# Fitting a minibinder to the 14 kDa subunit of replication protein A

How can a small helical protein cover a surface where flexible methionines and aromatic rings lie among charged side chains and exposed backbone? It has to shield the greasy parts from water without stranding polar groups. That is the problem at this site on the replication protein A 14 kDa subunit from Octopus. All structures and binding effects described here come from computation rather than measurement.

Target sequence: MSTLKQVISRINGSMMPKFQGRKACLLGIAEGVDSSGLSFQLKTCDNVNVKVYLTEPLNEYVGGLTEVFGEVSSNTSINCHDYVLFTKEQTDSFDMEMYNTAVEMISKYPEKYLVGVRNVK

Starting binder, 86 residues: EDILDMTEEEVEELVKYLKEKYGPDGAVKIILKIFGKSSSKKSKKKIKKFMKKLFKVILEELGEELSPEIANLFFDAFLYFLIPER

Predicted starting complex, target first:
């Protein structure tokens, strides 16, 4: 299968049950890398702790505002395809509450609001 | 006189006026056009502050009445300014 999705939905932690087996984007604060470097914890924009599984061990520090693209594997886990790390300055200035408000409002009206990440990498 | 300097109450009054005169989709199109002209030479901080006010007002006054096309246009613009550049 070579089909690429043009838009990946931005979700929060509460939406993960509805997205099991589907690709999604989670934004949150990365915390706690496990000893293997093959997973880390992400506190989502609605304060849900989600375990992020990687295919290769991390070779860089992971902390602060982080965007995770992957496939939701459970109510509280995602298999990461790609991630974006932000600086401390970007993390400190980011309005997480406003981001979560936007995500929740978009999710209420999926037929009206077709918004997400437009590119696929 | 600059849209970026409007208070939240002034933005709300503008949105209600444009909604009555041009409908929900028309109001958003007009506001985004005015915003685009006003924002071309302004600081990102000032733009971001205005976008937060505008987002709140548009959701409260127009949110369920917008067409999918216009809603997507507005939310794409909002997320562009909210999420840090990487």
């Amino acid at each position: 299968m070579s089909t690429l999705k043009q838009v990946i939905s931005r979700i929060n932690g509460s939406m993960m049950p509805k997205f099991q087996g589907r690709k999604a984007c989670l934004l949150g604060i990365a915390e706690g890398v496990d000893s293997s470097g093959l997973s880390f914890q992400l506190k989502t924009c609605d304060n849900v702790n989600v375990k992020v599984y990687l295919t290769e061990p991390l070779n860089e520090y992971v902390g602060g505002l982080t965007e995770v693209f992957g496939e939701v594997s459970s109510n509280t886990s995602i298999n990461c395809h790609d991630y974006v790390l932000f600086t401390k300055e970007q993390t400190d200035s980011f309005d997480m509450e406003m981001y979560n408000t936007a995500v929740e409002m978009i999710s209420k009206y999926p037929e009206k609001y077709l918004v997400g990440v437009r590119n696929v990498k | 006189e600059d849209i970026l300097d409007m208070t939240e109450e002034e933005v709300e009054e503008l949105v209600k006026y444009l909604k009555e005169k041009y409908g929900p989709d028309g109001a958003v199109k007009i506001i985004l056009k005015i915003f685009g002209k006003s924002s071309s030479k302004k600081s990102k901080k000032k733009i971001k502050k205005f976008m937060k006010k505008l987002f709140k007002v548009i959701l409260e006054e127009l949110g369920e009445e917008l067409s999918p096309e216009i809603a997507n246009l507005f939310f794409d613009a909002f997320l562009y300014f909210l999420i840090p550049e990487r």

The binder initially docks through helix 3, helix 4 and its tail. On helix 3, Lys52 forms a salt bridge with target Asp95, and Phe55 rests on target Met98 and Ala102. Helix 4 spans the target surface from Tyr99 to Val115, while the tail's Pro84 sits against target Leu65, Phe86, Gln90 and Phe94. Each variant makes swaps in the best binder design so far and is compared with it.

## 1. F81Y

F81Y ranks higher than the starting design and is carried forward. Neither ring at this helix 4 position makes steady contact with the target. Elsewhere, binder Phe55 gains target Thr101 and binder Pro68 gains target Tyr109. The added hydroxyl may act indirectly, but its own contacts do not explain the gain.

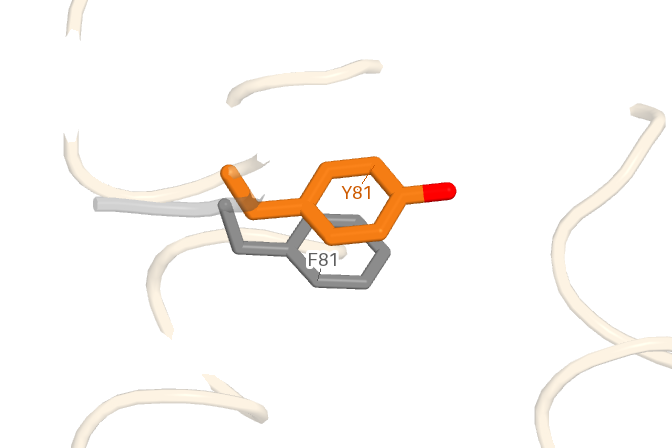
F81Y is shown with no target residue close enough to draw; in the close-ups, old side chains are gray, new ones orange and target residues blue. In every panel, a dashed line is a polar contact in that particular model; the discussion ignores those that don't recur across predictions.

## 2. L66Y + F75Y + P84I

L66Y + F75Y + P84I ranks far lower, with no reliable docking arrangement. Before the swaps, binder Leu66 grazes target Tyr109, binder Phe75 lies on target Met105 and Ile106, and Pro84 holds the tail's hydrophobic contacts. Burying a hydroxyl or losing proline's rigidity could each be costly, but the effects cannot be separated.

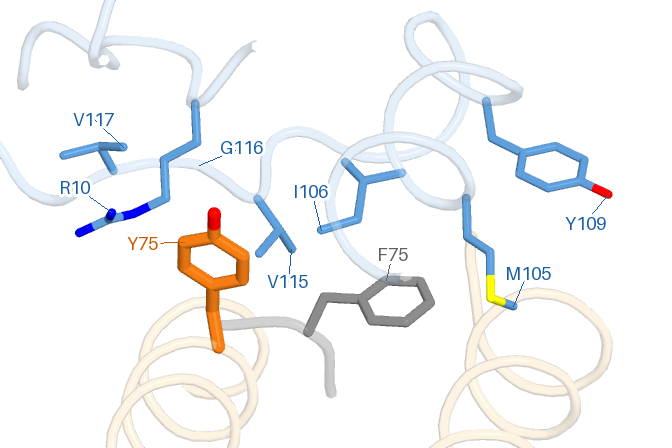
F75Y is shown with target residues including Met105, Ile106 and Val115.

## 3. K56E + D76E + L82V

K56E + D76E + L82V is predicted to diminish binding. Binder position 56 loses a faint contact with target Met98, and position 76 gives up a backbone hydrogen bond involving target Arg118. Binder Val82 still reaches target Phe94 and Tyr99 and adds Met98, which binder Phe55 leaves. The lost hydrogen bond or added negative charge may be responsible.

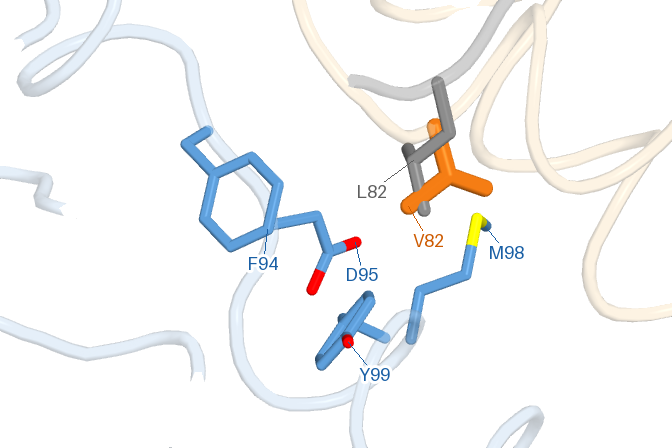
L82V is shown beside target Phe94, Asp95, Met98 and Tyr99.

## 4. F78L

F78L ranks about the same and is not kept. The binder's phenylalanine on helix 4 covers target Met98 and Ala102, whereas leucine only brushes Ala102. Since this swap comes alone, it suggests that the ring is dispensable here despite its visible contacts.

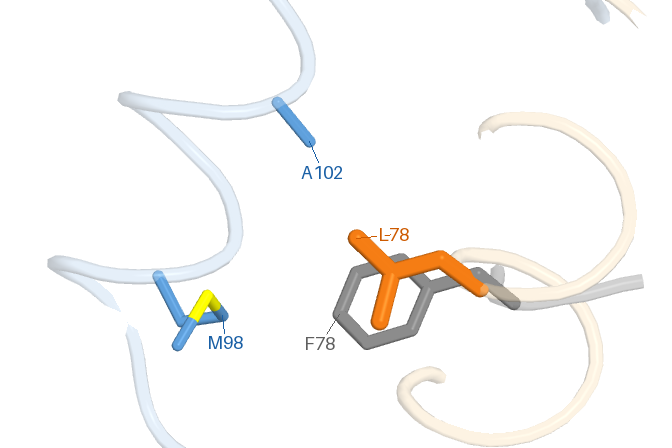
F78L is shown beside target Met98 and Ala102.

## 5. S67G + E85V + R86A

For S67G + E85V + R86A, the ranking is lower. Binder Val85 preserves the backbone hydrogen bond to target Gln90, but Ala86 only skims the strand where Arg86 lay against target Val84. Binder Gly67 loses serine's light touch on target Tyr109, and neighbouring Pro68 comes away from target Tyr109 and Tyr113. Glycine may loosen the entrance to helix 4.

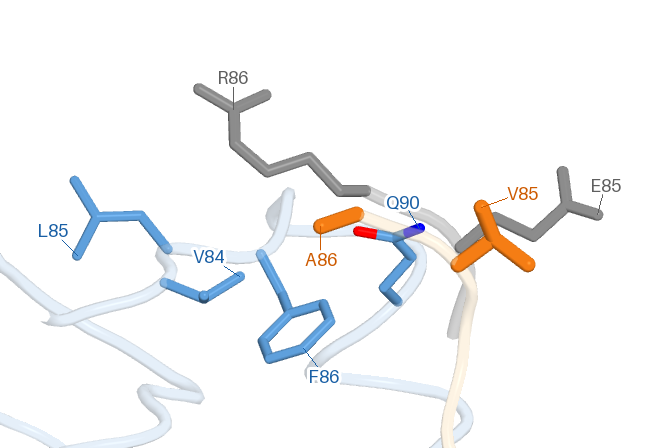
R86A and E85V are shown with target Val84, Leu85, Phe86 and Gln90.

## 6. F55V + L82I + P84M

F55V + L82I + P84M is predicted to diminish binding sharply, and no dependable pose emerges. The swaps disturb binder Phe55 on target Met98, Thr101 and Ala102, binder Leu82 on target Phe94 and Tyr99, and the tail proline. All the replacements are hydrophobic, so shape or backbone preference probably matters as well as greasiness.

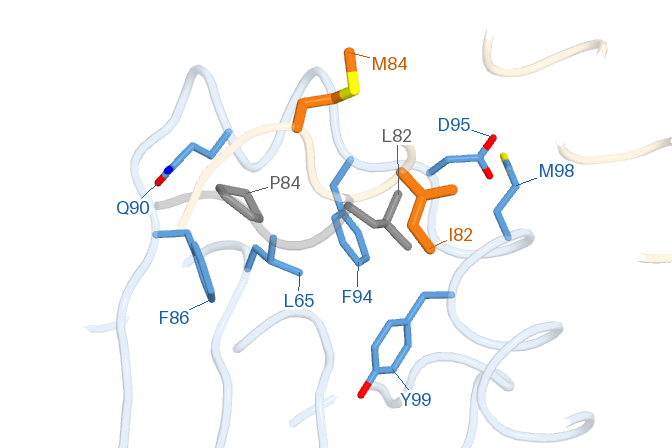
L82I and P84M are shown with target residues including Leu65, Phe86, Phe94 and Tyr99.

## 7. L59T + N72L + L82V

L59T + N72L + L82V leaves the ranking essentially unchanged and is set aside. On helix 3, binder Thr59 loses leucine's contact with target Met105, while Val82 now scarcely reaches target Phe94. Binder Leu72 trades asparagine's contact with target Val115 for Tyr113, Leu114 and Val117. Gains and losses may cancel, and L82V evidently need not lower a design's rank.

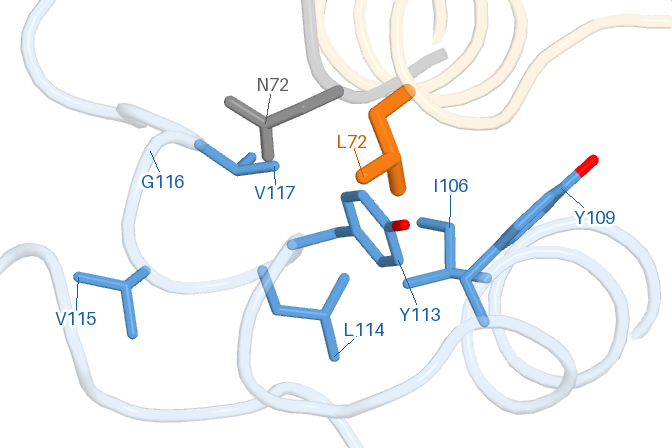
N72L is shown with target residues including Tyr113, Leu114, Val115 and Val117.

## 8. N72W + F75V + D76Q

N72W + F75V + D76Q is predicted to boost binding and becomes the best design so far. Binder Trp72 keeps target Val115 and adds Tyr113. Binder Val75 leaves target Met105 and Ile106 for Val115, which Gln76 also contacts in place of the bond to target Arg118.

Elsewhere, binder Phe55 picks up target Met105, and binder Leu66 gains a backbone hydrogen bond with target Tyr109. A smaller residue at 75 may let the helices settle better, though no swap can take the credit alone.

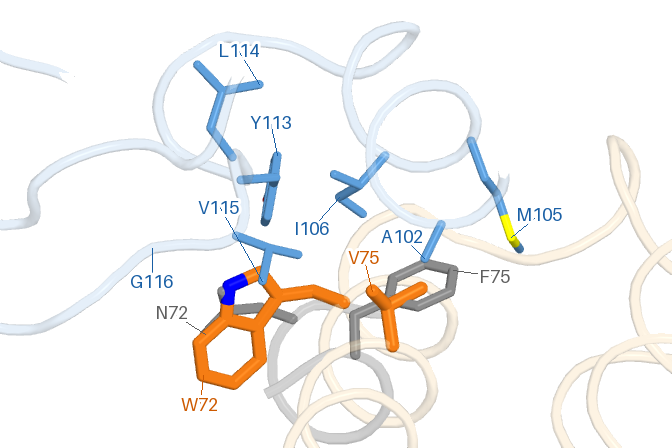
N72W and F75V are shown with target residues including Met105, Ile106, Tyr113 and Val115.

## 9. L59F + I83Y + P84A

L59F + I83Y + P84A ranks much lower. Binder Phe59 extends from target Met105 to Tyr109 and Tyr113. Binder Tyr83 leaves target Tyr99 for Phe86 and Phe94, and hydrogen-bonds to target Arg10 and Glu67. However, Ala84 retains none of proline's steady contacts, and the binder shifts, breaking the bond between its Leu66 and target Tyr109. The new contacts apparently cannot repay the loss of the old fit.

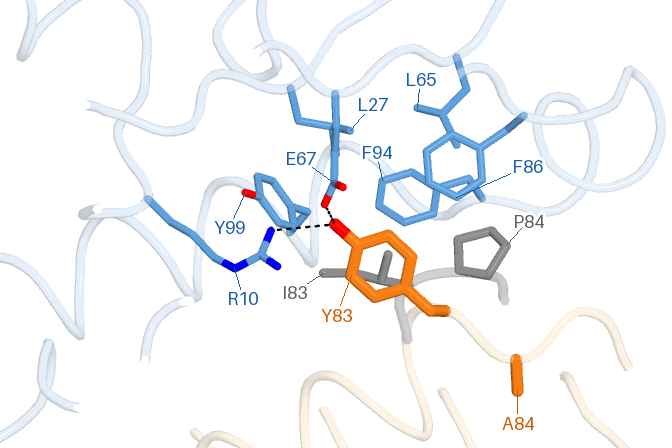
I83Y and P84A are shown with target residues including Arg10, Glu67, Phe86 and Phe94.

## 10. L66T + E69Q + E85A

With L66T + E69Q + E85A, the design ranks far lower. Binder Thr66 loses the backbone hydrogen bond with target Tyr109, and binder Lys56 leaves target Met98. Yet binder Gln69 lies more fully on target Tyr113, and Ala85 stays bonded to target Gln90. A reshaped loop or the removal of acidic groups may contribute, but the contacts hardly explain so large a drop.

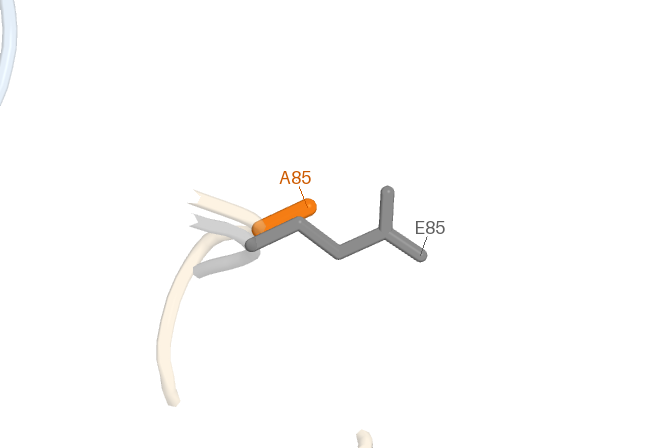
E85A is shown with no target residue close enough to draw.

## 11. P68K + E69P + P84R

P68K + E69P + P84R is predicted to diminish binding severely, leaving no credible pose. Binder Pro68 had rested on target Tyr109 and Tyr113, with Glu69 just reaching the latter. Both prolines give way to long, charged side chains, probably poor substitutes against aromatic surfaces. The new proline could also alter the start of helix 4.

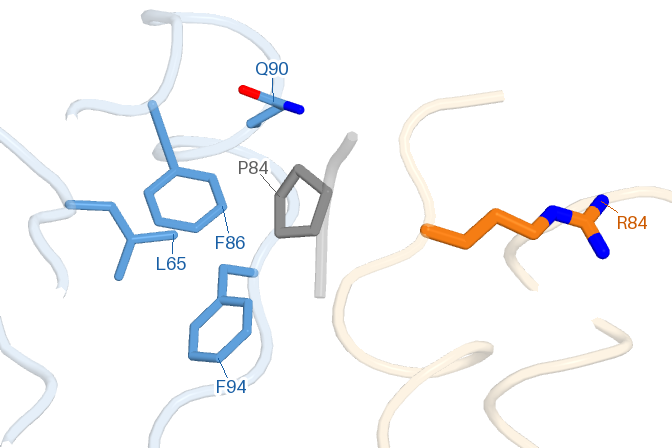
P84R is shown beside target Leu65, Phe86, Gln90 and Phe94.

## 12. E69Q + Q76M + P84A

E69Q + Q76M + P84A ranks far lower and cannot be placed reliably on the target. The swaps affect the binder's light contact with target Tyr113, its Gln76 contact with target Val115, and the tail. Alanine offers less surface and rigidity than proline, making P84A a plausible cause, although E69Q has also appeared in a steep decline.

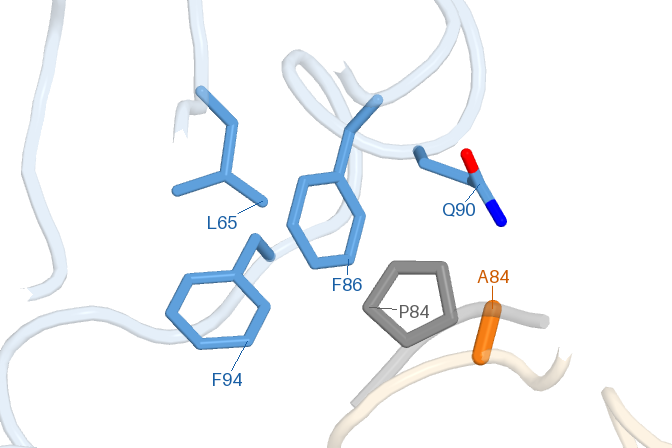
P84A is shown beside target Leu65, Phe86, Gln90 and Phe94.

## 13. L66F + S67A + L82E

L66F + S67A + L82E brings a large fall in rank, with no trustworthy pose. Binder Leu82 had nestled among target Phe94, Met98 and Tyr99. Glutamate would put a charge on that greasy patch, near the like-charged target Asp95. The other swaps alter the binder loop that meets target Tyr109 and may share the blame.

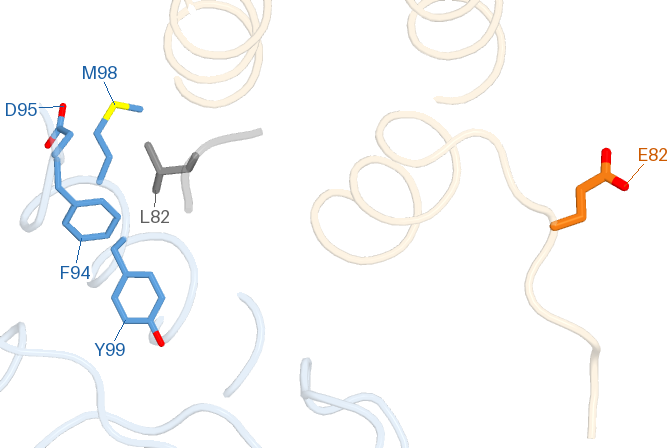
L82E is shown with target Phe94, Asp95, Met98 and Tyr99, with the variant laid onto the earlier design's pose.

## 14. K52H + I83V + P84L

K52H + I83V + P84L is predicted to diminish binding greatly, and its placement is uncertain. Histidine is shorter than binder Lys52 and usually neutral, so it is unlikely to preserve the salt bridge to target Asp95. Valine shortens the binder side chain on target Tyr99, while leucine removes the tail's proline ring. Any of these could contribute.

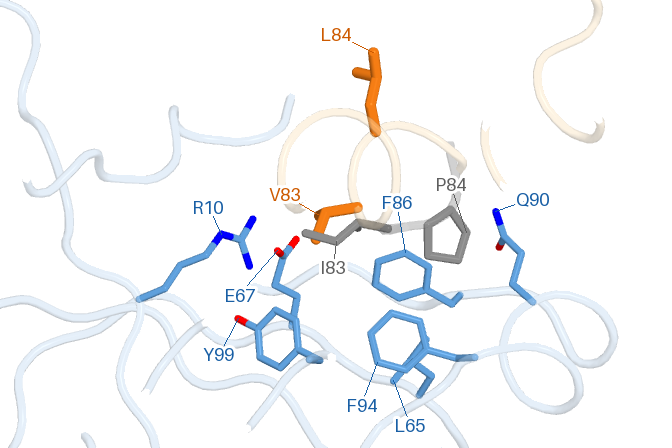
I83V and P84L are shown with target residues including Leu65, Phe86, Phe94 and Tyr99.

## 15. V75W

V75W ranks lower. The binder's tryptophan reaches target Ala102 and Ile106 in place of Val115, and the pose shifts. Binder Leu66 switches its backbone hydrogen bond from target Tyr109 to Lys112, while helix 3 loses contacts with target Thr101 and Met98. This lone swap suggests that so large a ring pushes the binder out of its preferred seat.

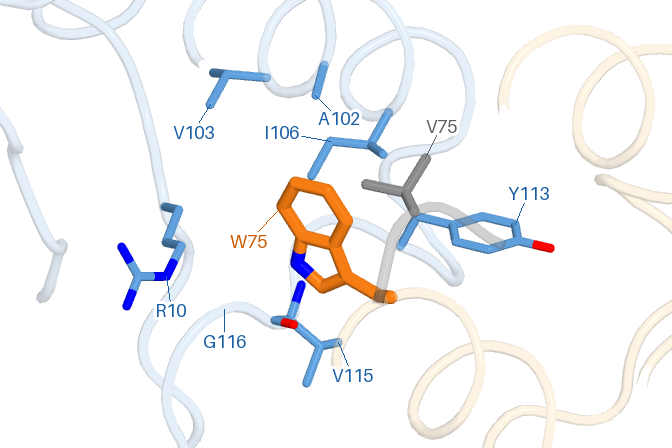
V75W is shown with target residues including Ala102, Ile106 and Val115.

## 16. E64I + W72F + L82T

The prediction for E64I + W72F + L82T is diminished binding. Binder Ile64 grazes target Tyr109 where glutamate grazed Lys108. Binder Phe72 moves from target Tyr113 and Val115 to Ile106 and Leu114, and Thr82 retains only a faint contact with target Phe94. Binder Arg86 also loses a salt bridge to target Glu67. Thinner hydrophobic cover and lost charge pairing could both matter.

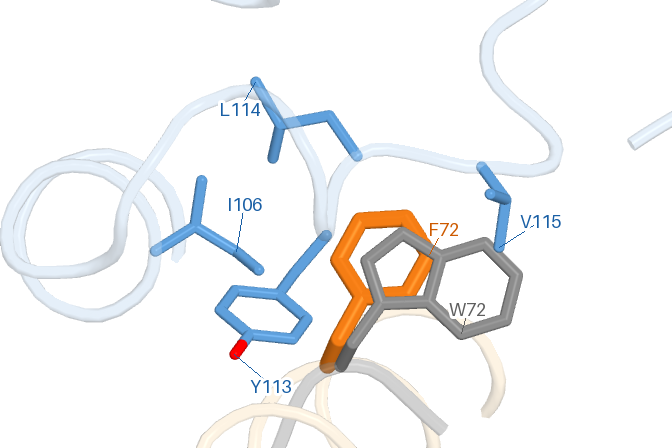
W72F is shown beside target Ile106, Tyr113, Leu114 and Val115.

## 17. L59R + W72Q + E85D

L59R + W72Q + E85D ranks far higher and is adopted. Binder Arg59 keeps target Met105 and adds Thr101, plausibly using its long hydrocarbon stem. Binder Gln72 still lies against target Tyr113 and now hydrogen-bonds to the backbone of Tyr113 and Leu114. Binder Asp85 maintains the backbone bond to target Gln90.

Nearby, binder Glu69 gains a hydrogen bond to target Tyr113, and binder Val75 reaches target Ala102. Satisfying exposed polar groups while preserving packing is a likely explanation, though the swaps' separate shares are unknown.

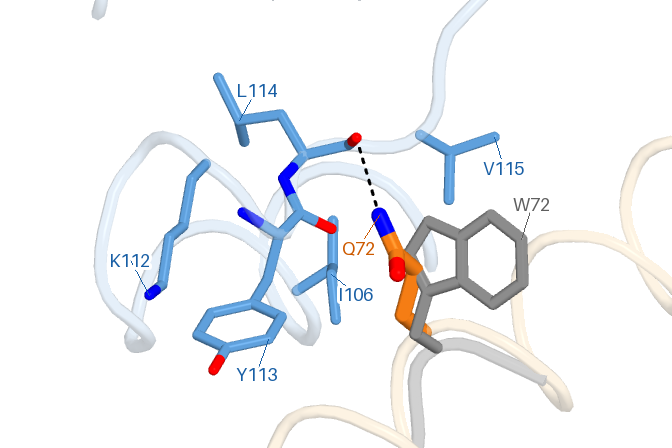
W72Q is shown with target residues including Tyr113, Leu114 and Val115.

## The resulting design

Variant 17 is the best overall, ranking far above the start with a confidently predicted interface. Relative to the start, it carries L59R + N72Q + F75V + D76Q + F81Y + E85D.

Final sequence: EDILDMTEEEVEELVKYLKEKYGPDGAVKIILKIFGKSSSKKSKKKIKKFMKKLFKVIREELGEELSPEIAQLFVQAFLYYLIPDR

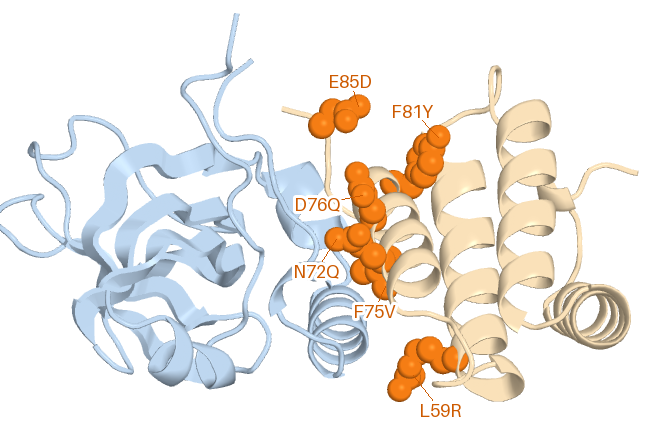
The whole final complex is shown with the target pale blue, the binder pale orange and side chains that differ from the start as orange spheres.

## What this target wants from a binder

The predictions favor a hydrophobic core over target Phe94, Met98, Tyr99, Ala102 and Met105, supplied by binder Phe55, Phe78, Leu79 and Leu82. Leucine is tolerated at 78. At binder position 75, facing target Ile106 and Val115, compact valine is preferred to tryptophan. Tyrosine is favored over phenylalanine at binder position 81, for reasons the contacts leave unclear.

Around that core, the favored design uses polar side chains with suitable partners. Binder Lys52 and Glu64 pair with target Asp95 and Lys108, and binder Arg59 lies across target Thr101 and Met105. Binder Glu69 and Gln72 hydrogen-bond to the target's Tyr113 loop, while binder Gln76 rests on target Val115.

The predictions also favor keeping binder Pro84 against target Leu65, Phe86 and Phe94, and binder Leu66 and Pro68 beside target Tyr109. Every variant replacing one of these ranks far lower, although always in company with other swaps. On the same qualified evidence, avoid charged or polar residues at binder position 82, and be wary of large rings that gain contacts while displacing the binder.